# Mutations in a minibinder against a transglycosylase SLT domain

A helical tyrosine, flanked by phenylalanines and leucines, marks the binding site on the target, a transglycosylase SLT domain-containing protein. A 63-residue minibinder meets this surface mainly through its first and third helices. All structures and effects on binding described here are computational predictions, not measurements.

Target: MSFFYAYLACATALSWLAPHDRTPERFSTCLAVGSAAYSAGADVDLVVALSFTESRFNMVAVSSAGAYGRLQVKPVFHCPGKRLKGCDLITAGLQALAKYRKKYGRWSEALCHWNSGNTCYRRSRLFARIVLKRRRALNRSHGDVDDG

Starting binder: VDWDRLLREGVAYARRRVRRRGGDPRALRQIERIRRAYRRARSAGALSDRTIWRLFQRLGRYL

Folding the sequences together gives this model.
Amino acid sequence: MSFFYAYLACATALSWLAPHDRTPERFSTCLAVGSAAYSAGADVDLVVALSFTESRFNMVAVSSAGAYGRLQVKPVFHCPGKRLKGCDLITAGLQALAKYRKKYGRWSEALCHWNSGNTCYRRSRLFARIVLKRRRALNRSHGDVDDG
Amino acid sequence: VDWDRLLREGVAYARRRVRRRGGDPRALRQIERIRRAYRRARSAGALSDRTIWRLFQRLGRYL
Repeated sequence: MSFFYAYLACATALSWLAPHDRTPERFSTCLAVGSAAYSAGADVDLVVALSFTESRFNMVAVSSAGAYGRLQVKPVFHCPGKRLKGCDLITAGLQALAKYRKKYGRWSEALCHWNSGNTCYRRSRLFARIVLKRRRALNRSHGDVDDG
Repeated sequence: VDWDRLLREGVAYARRRVRRRGGDPRALRQIERIRRAYRRARSAGALSDRTIWRLFQRLGRYL
């Protein structure tokens, strides 16, 4: 059952992509993020929603601010040696997310600071609200189907 | 990604859903065909992203 929730979350989140972006590669990327979240004891729907919002499941995404991959991790803050080389970006991202949750106590604050660092700007509060709205949509999609 | 575990759990879930809805033998046969196709692709070293995508899309019809 455990990995099955990653499948359900990813099937829903993939439907949010434009039709041309609904590819086998992005599906596999979502499953990798979701299954890693499950294995780490993290909230699978939250992490899938975050990965969609950050990269639309593009494993090679790079921002101008030096954020990389599926979770848009900045190696200078979150990778061993502050380097991209040799960094497991999914693991680093999940560990960073857990640190922000512990520091700020609520997902709205944690996600805002995840996006912006020390200061929680208005655009980063919008980012946090979008991620949490998507998490709720994923929660609802697992539904209401009684499996017994 | 533990594809073996995902496919095993997905097949078990799909079979339970079909049985609760009357146990249509055509559906159960199709789920079994998906399980066998996965095992063949794995044994052949042919679990590409496209193959995984196709198999889970077929299975999704029963989830």

Each mutant is compared with the parent sequence, the best design up to that point. All mutations are in the binder.

## 1. Leucine 6 to methionine

Consider leucine 6 to methionine, which is predicted to improve binding. In the first helix, Leu6 rests against target Phe3 and Leu31, whereas Met6 lies against Phe3 and Phe4. The flexible side chain may suit this aromatic pair, and binder Phe56 also gains contact with Phe4. The mutation is kept.

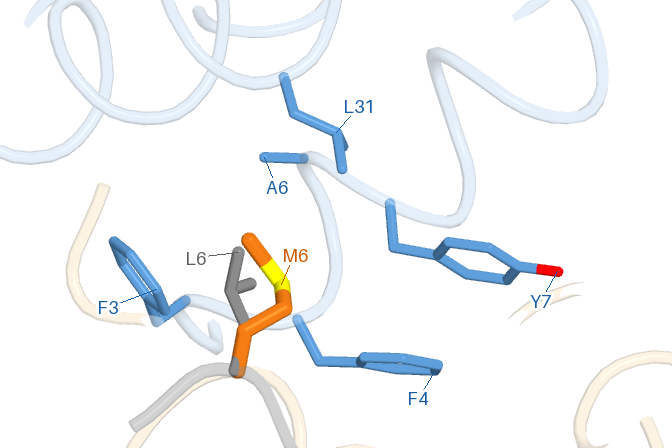
Leucine 6 to methionine near target Phe3, Phe4 and Leu31, with the old side chain gray, the new one orange and target residues blue. These views use one predicted model apiece and draw its polar contacts as dashes; the discussion ignores those that don't recur across predictions.

## 2. Leucine 63 to valine

Note that leucine 63 to valine is expected to strengthen the complex. The terminal residue keeps target Phe4 but gives up Tyr7, while binder Ile52 gains contact with target Phe27. A smaller end residue may let the third helix settle differently. Val63 is carried forward.

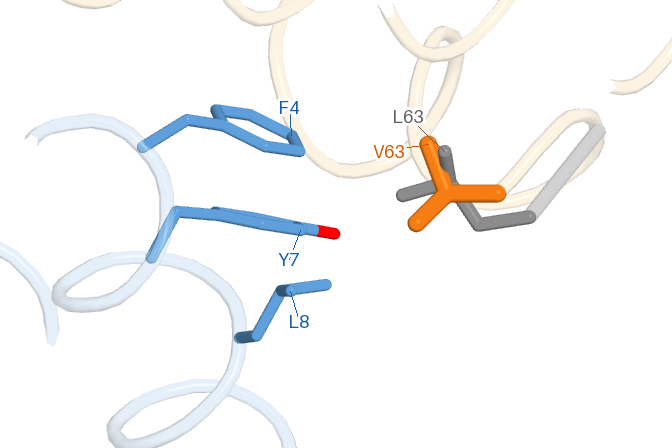
Leucine 63 to valine near target Phe4, Tyr7 and Leu8.

## 3. Isoleucine 52 to leucine

Judged against the parent sequence, isoleucine 52 to leucine improves predicted binding. Leu52, in the third helix, only grazes target Phe27, which Ile52 contacted fully, but binder Trp3 now reaches that ring. The benefit may therefore be indirect. Leu52 is retained.

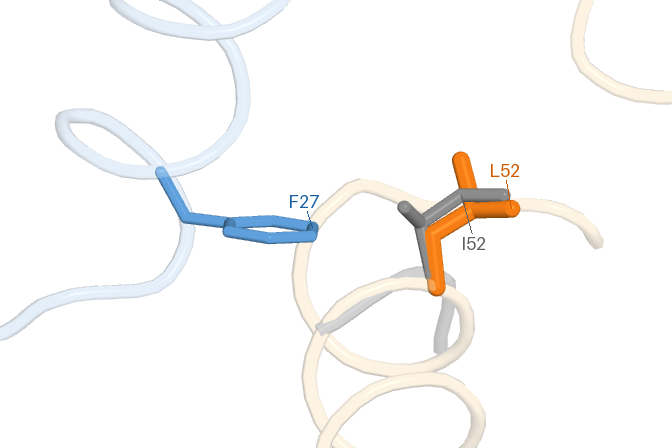
Isoleucine 52 to leucine beside target Phe27.

## 4. Arginine 5 to phenylalanine

Consider arginine 5 to phenylalanine, which greatly worsens modelled binding. Arg5, in the first helix, lies along target Phe3 and hydrogen-bonds to Tyr38. Phenylalanine cannot supply that bond, a possible reason why the mutant has no reliable placement on the target. Arg5 stays.

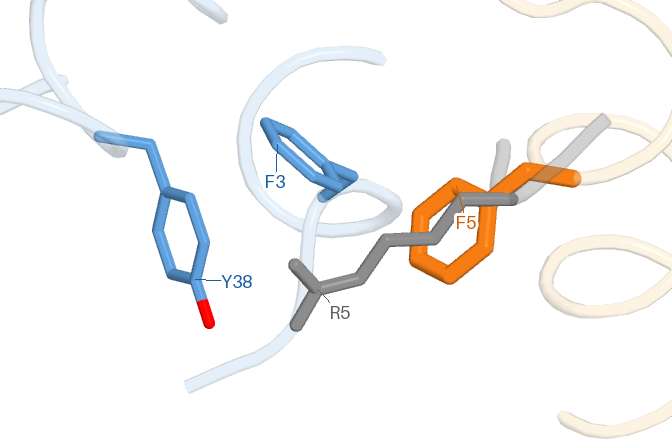
Arginine 5 to phenylalanine near target Phe3 and Tyr38.

## 5. Aspartate 49 to asparagine and glycine 60 to histidine

Together, aspartate 49 to asparagine and glycine 60 to histidine are expected to strengthen the complex. Asn49 preserves the contact with target Pro24 and the hydrogen bond to Ser28 while removing a negative charge near Glu25. Farther along the third helix, His60 presses against and hydrogen-bonds to target Tyr7, which glycine scarcely reached. Binder Met6 also gains Tyr7. Either mutation could account for the improvement, and both are kept.

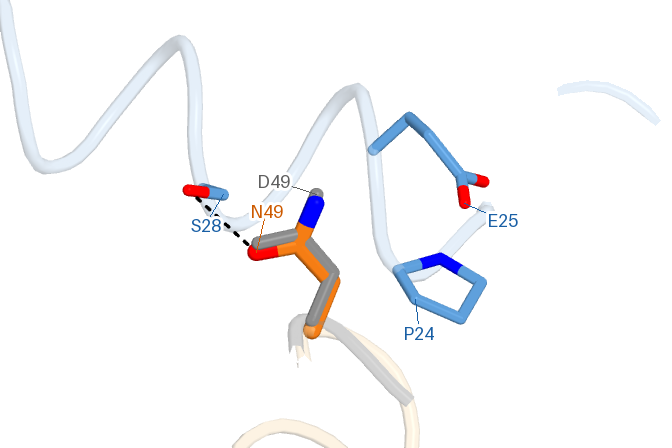
Aspartate 49 to asparagine near target Pro24, Glu25 and Ser28.

## 6. Histidine 60 to lysine

Relative to the new parent sequence, histidine 60 to lysine diminishes predicted binding. Lys60 touches target Ala11 but loses both the ring contact and the hydrogen bond with Tyr7, apparently a poor exchange. His60 remains.

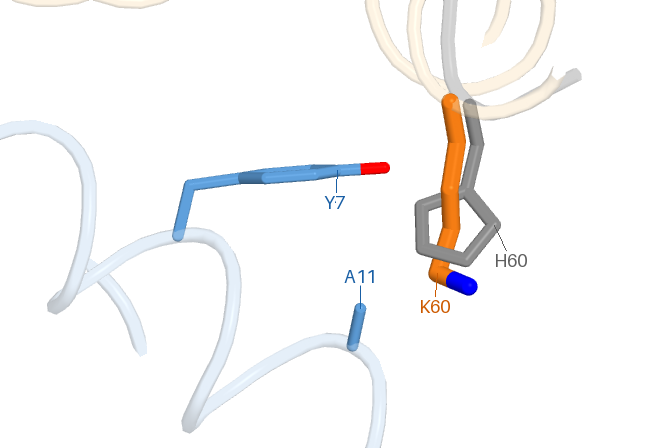
Histidine 60 to lysine near target Tyr7 and Ala11.

## 7. Glycine 10 to lysine

Consider glycine 10 to lysine, which is predicted to worsen binding sharply. Gly10, in the first helix, just brushes target Phe4, and the mutant yields no dependable bound arrangement. A long, charged side chain may be hard to accommodate beside this nonpolar surface. Glycine stays.

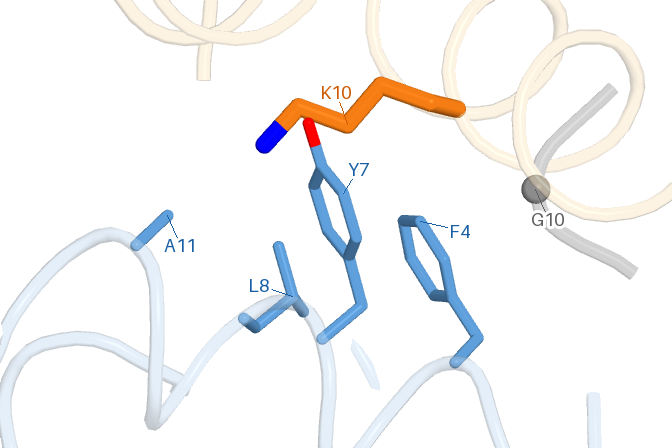
Glycine 10 to lysine near target Phe4, Tyr7, Leu8 and Ala11.

## 8. Phenylalanine 56 to isoleucine

Note that phenylalanine 56 to isoleucine is expected to weaken the complex greatly. From the third helix, Phe56 contacts target Tyr7 and Phe27, and its backbone hydrogen-bonds to Tyr7. The mutant cannot be placed with confidence, suggesting that a shorter, branched side chain fails to bridge the two rings. Phe56 is retained.

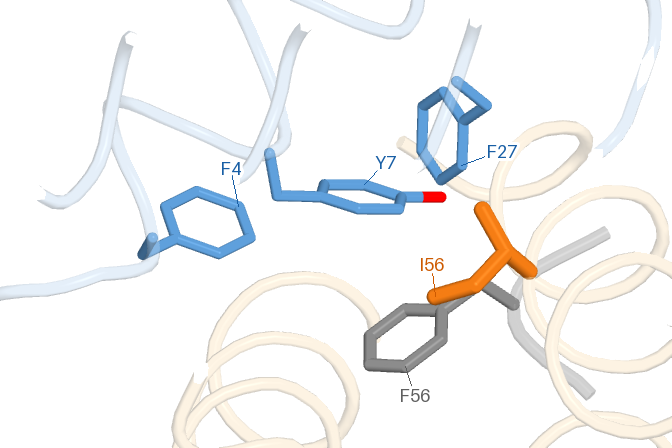
Phenylalanine 56 to isoleucine near target Phe4, Tyr7 and Phe27.

## 9. Arginine 17 to leucine

Judged against the parent sequence, arginine 17 to leucine makes little difference to predicted binding. Arg17, in the first helix, only skims target Asp144, and Leu17 has no lasting target contact. The opposite charges seem to contribute little. The mutation is not adopted.

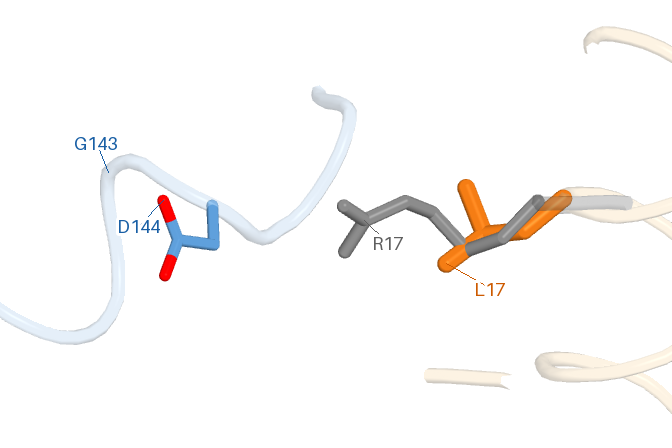
Arginine 17 to leucine near target Gly143 and Asp144.

## 10. Glutamate 9 to tyrosine

Consider glutamate 9 to tyrosine, which severely worsens modelled binding. Glu9, in the first helix, touches target Phe3 and hydrogen-bonds to the backbone of Phe3 and Phe4. Carboxylates suit the free backbone amides at the start of a helix, and a bulky phenol probably cannot take over that role. No trustworthy complex emerges, and Glu9 stays.

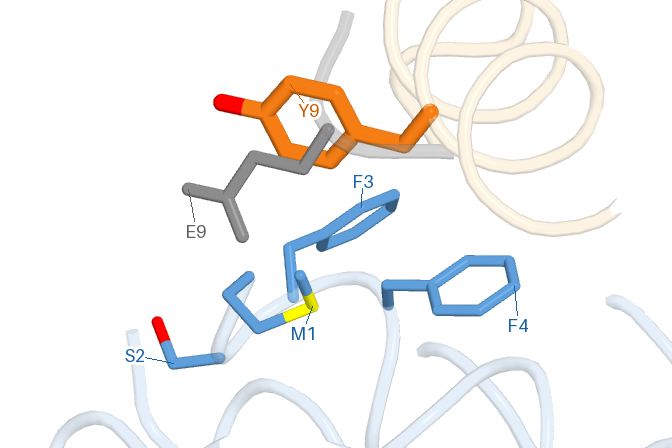
Glutamate 9 to tyrosine near target Ser2, Phe3 and Phe4.

## 11. Phenylalanine 56 to valine

Phenylalanine 56 to valine is expected to weaken the complex greatly. Val56 still touches target Tyr7 but loses Phe27 and the backbone hydrogen bond. Binder Trp3 also leaves Phe27, and binder Asn49 loses target Pro24 and Ser28. As with isoleucine, the result suggests that the phenyl ring supports a wider part of the interface. Phe56 remains.

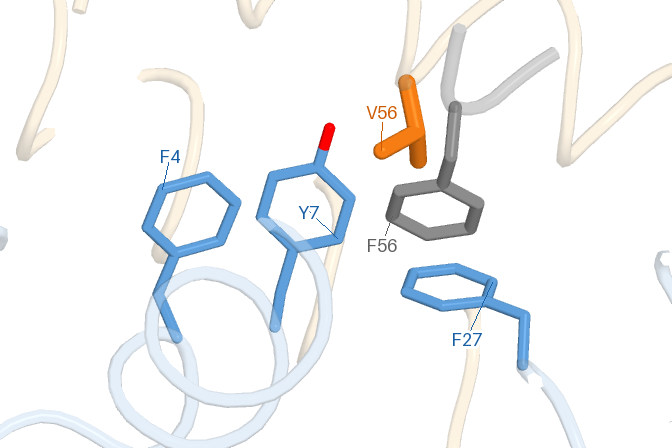
Phenylalanine 56 to valine near target Phe4, Tyr7 and Phe27.

## 12. Arginine 20 to serine

Against the parent sequence, arginine 20 to serine leaves predicted binding about the same. Arg20, late in the first helix, has only a marginal contact with target Asp144, and Ser20 has no steady partner. This arginine also appears dispensable, though the parent sequence stands.

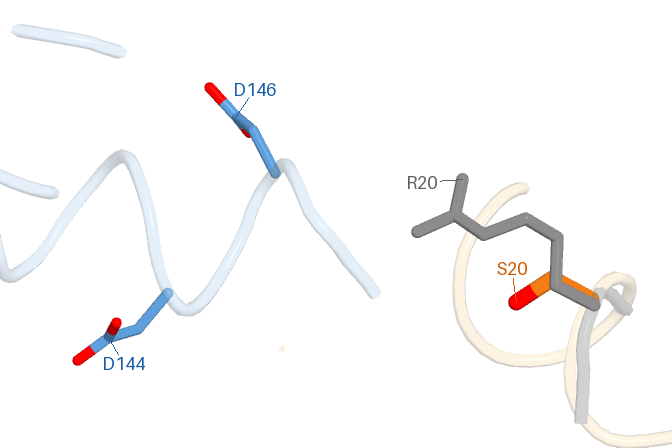
Arginine 20 to serine near target Asp144 and Asp146.

## 13. Methionine 6 to leucine

Consider methionine 6 to leucine, a reversion that is predicted to leave binding largely alone. Leu6 now reaches target Phe3, Phe4 and Tyr7, as methionine does, plus Leu31. Methionine's earlier advantage may have depended on the surrounding residues, which have since changed. Met6 is kept.

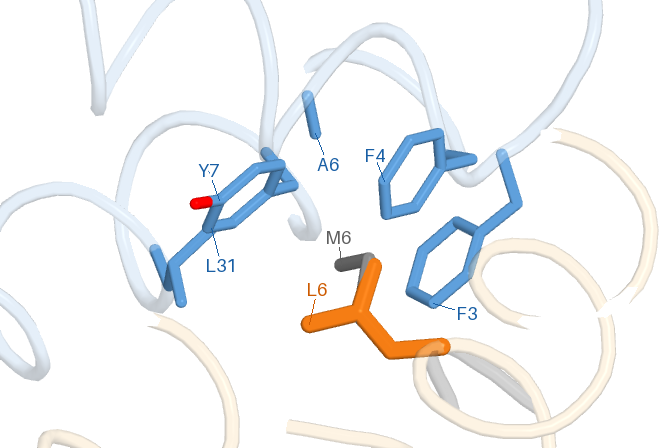
Methionine 6 to leucine near target Phe3, Phe4, Tyr7 and Leu31.

## 14. Histidine 60 to phenylalanine

Note that histidine 60 to phenylalanine is expected to weaken the complex. Phe60 spreads across target Tyr7, Leu8 and Ala11 but cannot hydrogen-bond to Tyr7. Lysine loses that bond too, so it seems to matter more than added nonpolar contact. His60 stays.

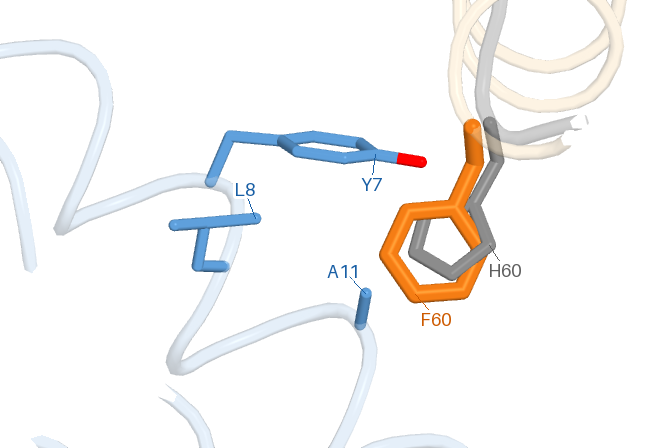
Histidine 60 to phenylalanine near target Tyr7, Leu8 and Ala11.

## 15. Tryptophan 53 to valine

Judged against the parent sequence, tryptophan 53 to valine diminishes predicted binding. Trp53, in the third helix, covers target Arg22, Pro24 and Phe27, while Val53 reaches only the last two. The broad indole probably fills this patch better and is retained.

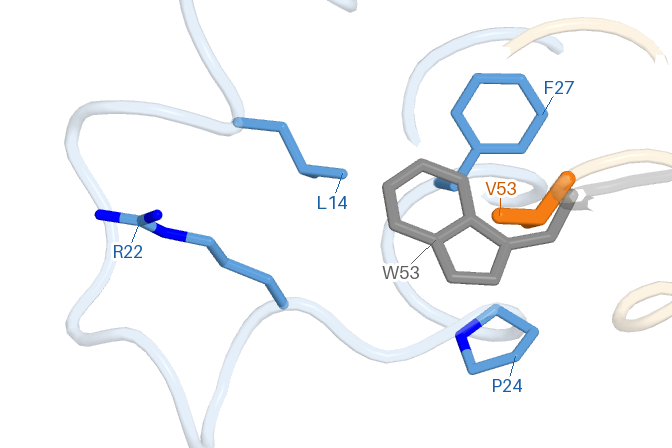
Tryptophan 53 to valine near target Arg22, Pro24 and Phe27.

## 16. Arginine 16 to histidine

Consider arginine 16 to histidine, which leaves modelled binding essentially unchanged. Neither residue at this first-helix position holds a consistent target contact, which probably explains the tolerance. The mutation is not carried forward.

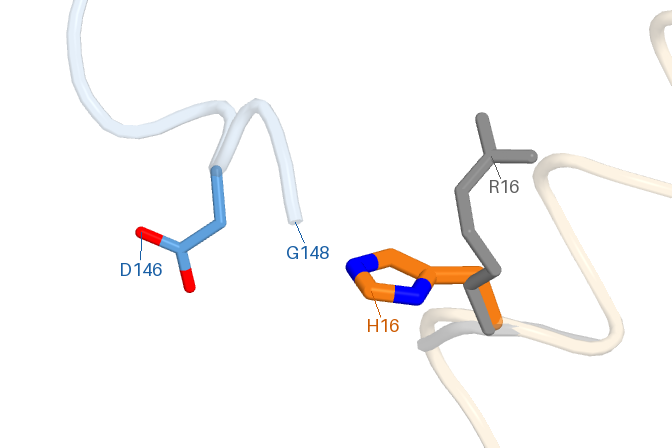
Arginine 16 to histidine near target Asp146 and Gly148.

## 17. Tyrosine 13 to isoleucine

Tyrosine 13 to isoleucine is expected to leave the complex about as stable as before. Both first-helix residues contact target Phe4, and isoleucine trades target Leu8 for Val145. Nonpolar contact without a ring appears sufficient here. The parent sequence keeps Tyr13.

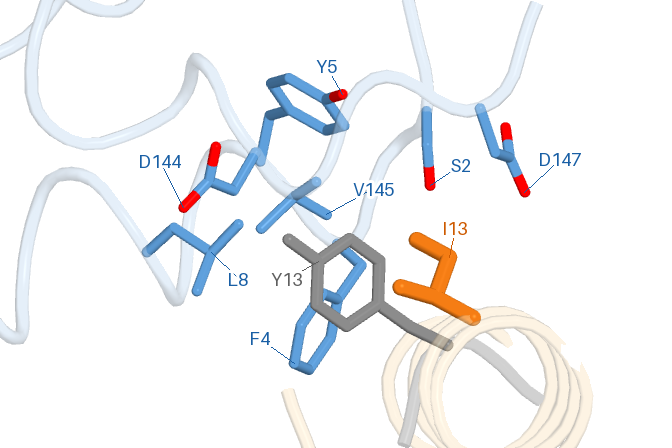
Tyrosine 13 to isoleucine near target Phe4, Leu8 and Val145.

## 18. Glycine 10 to phenylalanine and arginine 20 to lysine

Relative to the parent sequence, glycine 10 to phenylalanine with arginine 20 to lysine diminishes predicted binding. Phe10 meets target Phe4 and Tyr7, but binder Trp3, Met6 and Tyr13 lose target Phe27, Tyr7 and Leu8, respectively. Lys20 makes no stable contact. Since position 20 tolerates serine, crowding at position 10 is the likelier cause, although this mutant does not separate the two. Neither mutation is kept.

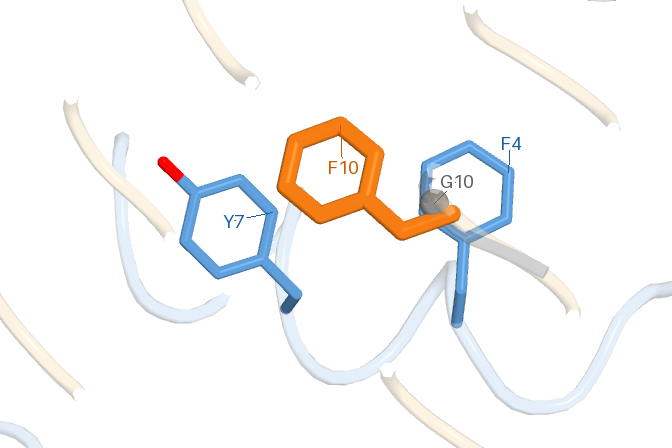
Glycine 10 to phenylalanine near target Phe4 and Tyr7.

## 19. Arginine 5 to glutamate

Consider arginine 5 to glutamate, which is predicted to worsen binding. Glu5 keeps the contact with target Phe3 but loses the hydrogen bond to Tyr38. Together with the phenylalanine mutant, this suggests that arginine's reach and polar tip are useful. Arg5 remains.

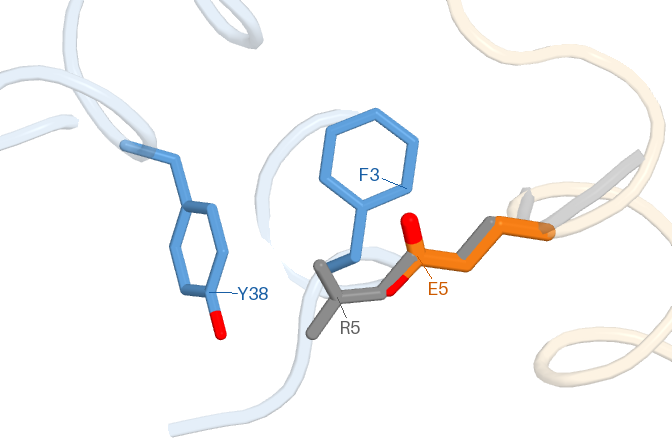
Arginine 5 to glutamate near target Phe3 and Tyr38.

## The final design and what the target favors

The best design is mutant 5, which carries Met6, Asn49, Leu52, His60 and Val63. Its modelled interface is confident, and its predicted binding is far better than that of the starting binder.

Final binder: VDWDRMLREGVAYARRRVRRRGGDPRALRQIERIRRAYRRARSAGALSNRTLWRLFQRLHRYV

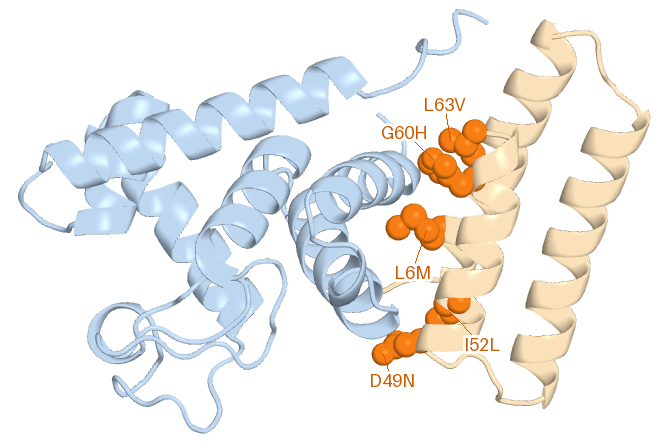
The final complex, with the target pale blue, the binder pale orange and side chains that differ from the start shown as orange spheres.

The predictions favor close nonpolar contact with target Phe3, Phe4, Tyr7 and Phe27. On the binder, that means phenylalanine at 56, tryptophan at 53 and methionine or leucine at 6, supported by Leu52 and Val63. They also favor specific polar partners: Glu9 for the backbone of target Phe3 and Phe4, Arg5 for Tyr38 and His60 for Tyr7. Neutral Asn49 plausibly suits the neighborhood of target Glu25, although its effect is not isolated.

Binder positions 16, 17 and 20 tolerate the single mutations tried, and position 13 accepts isoleucine. The predictions argue against smaller branched residues at 53 and 56, against long or bulky side chains in place of Gly10, and against trading the hydrogen bonds at 5, 9 and 60 for aromatic bulk.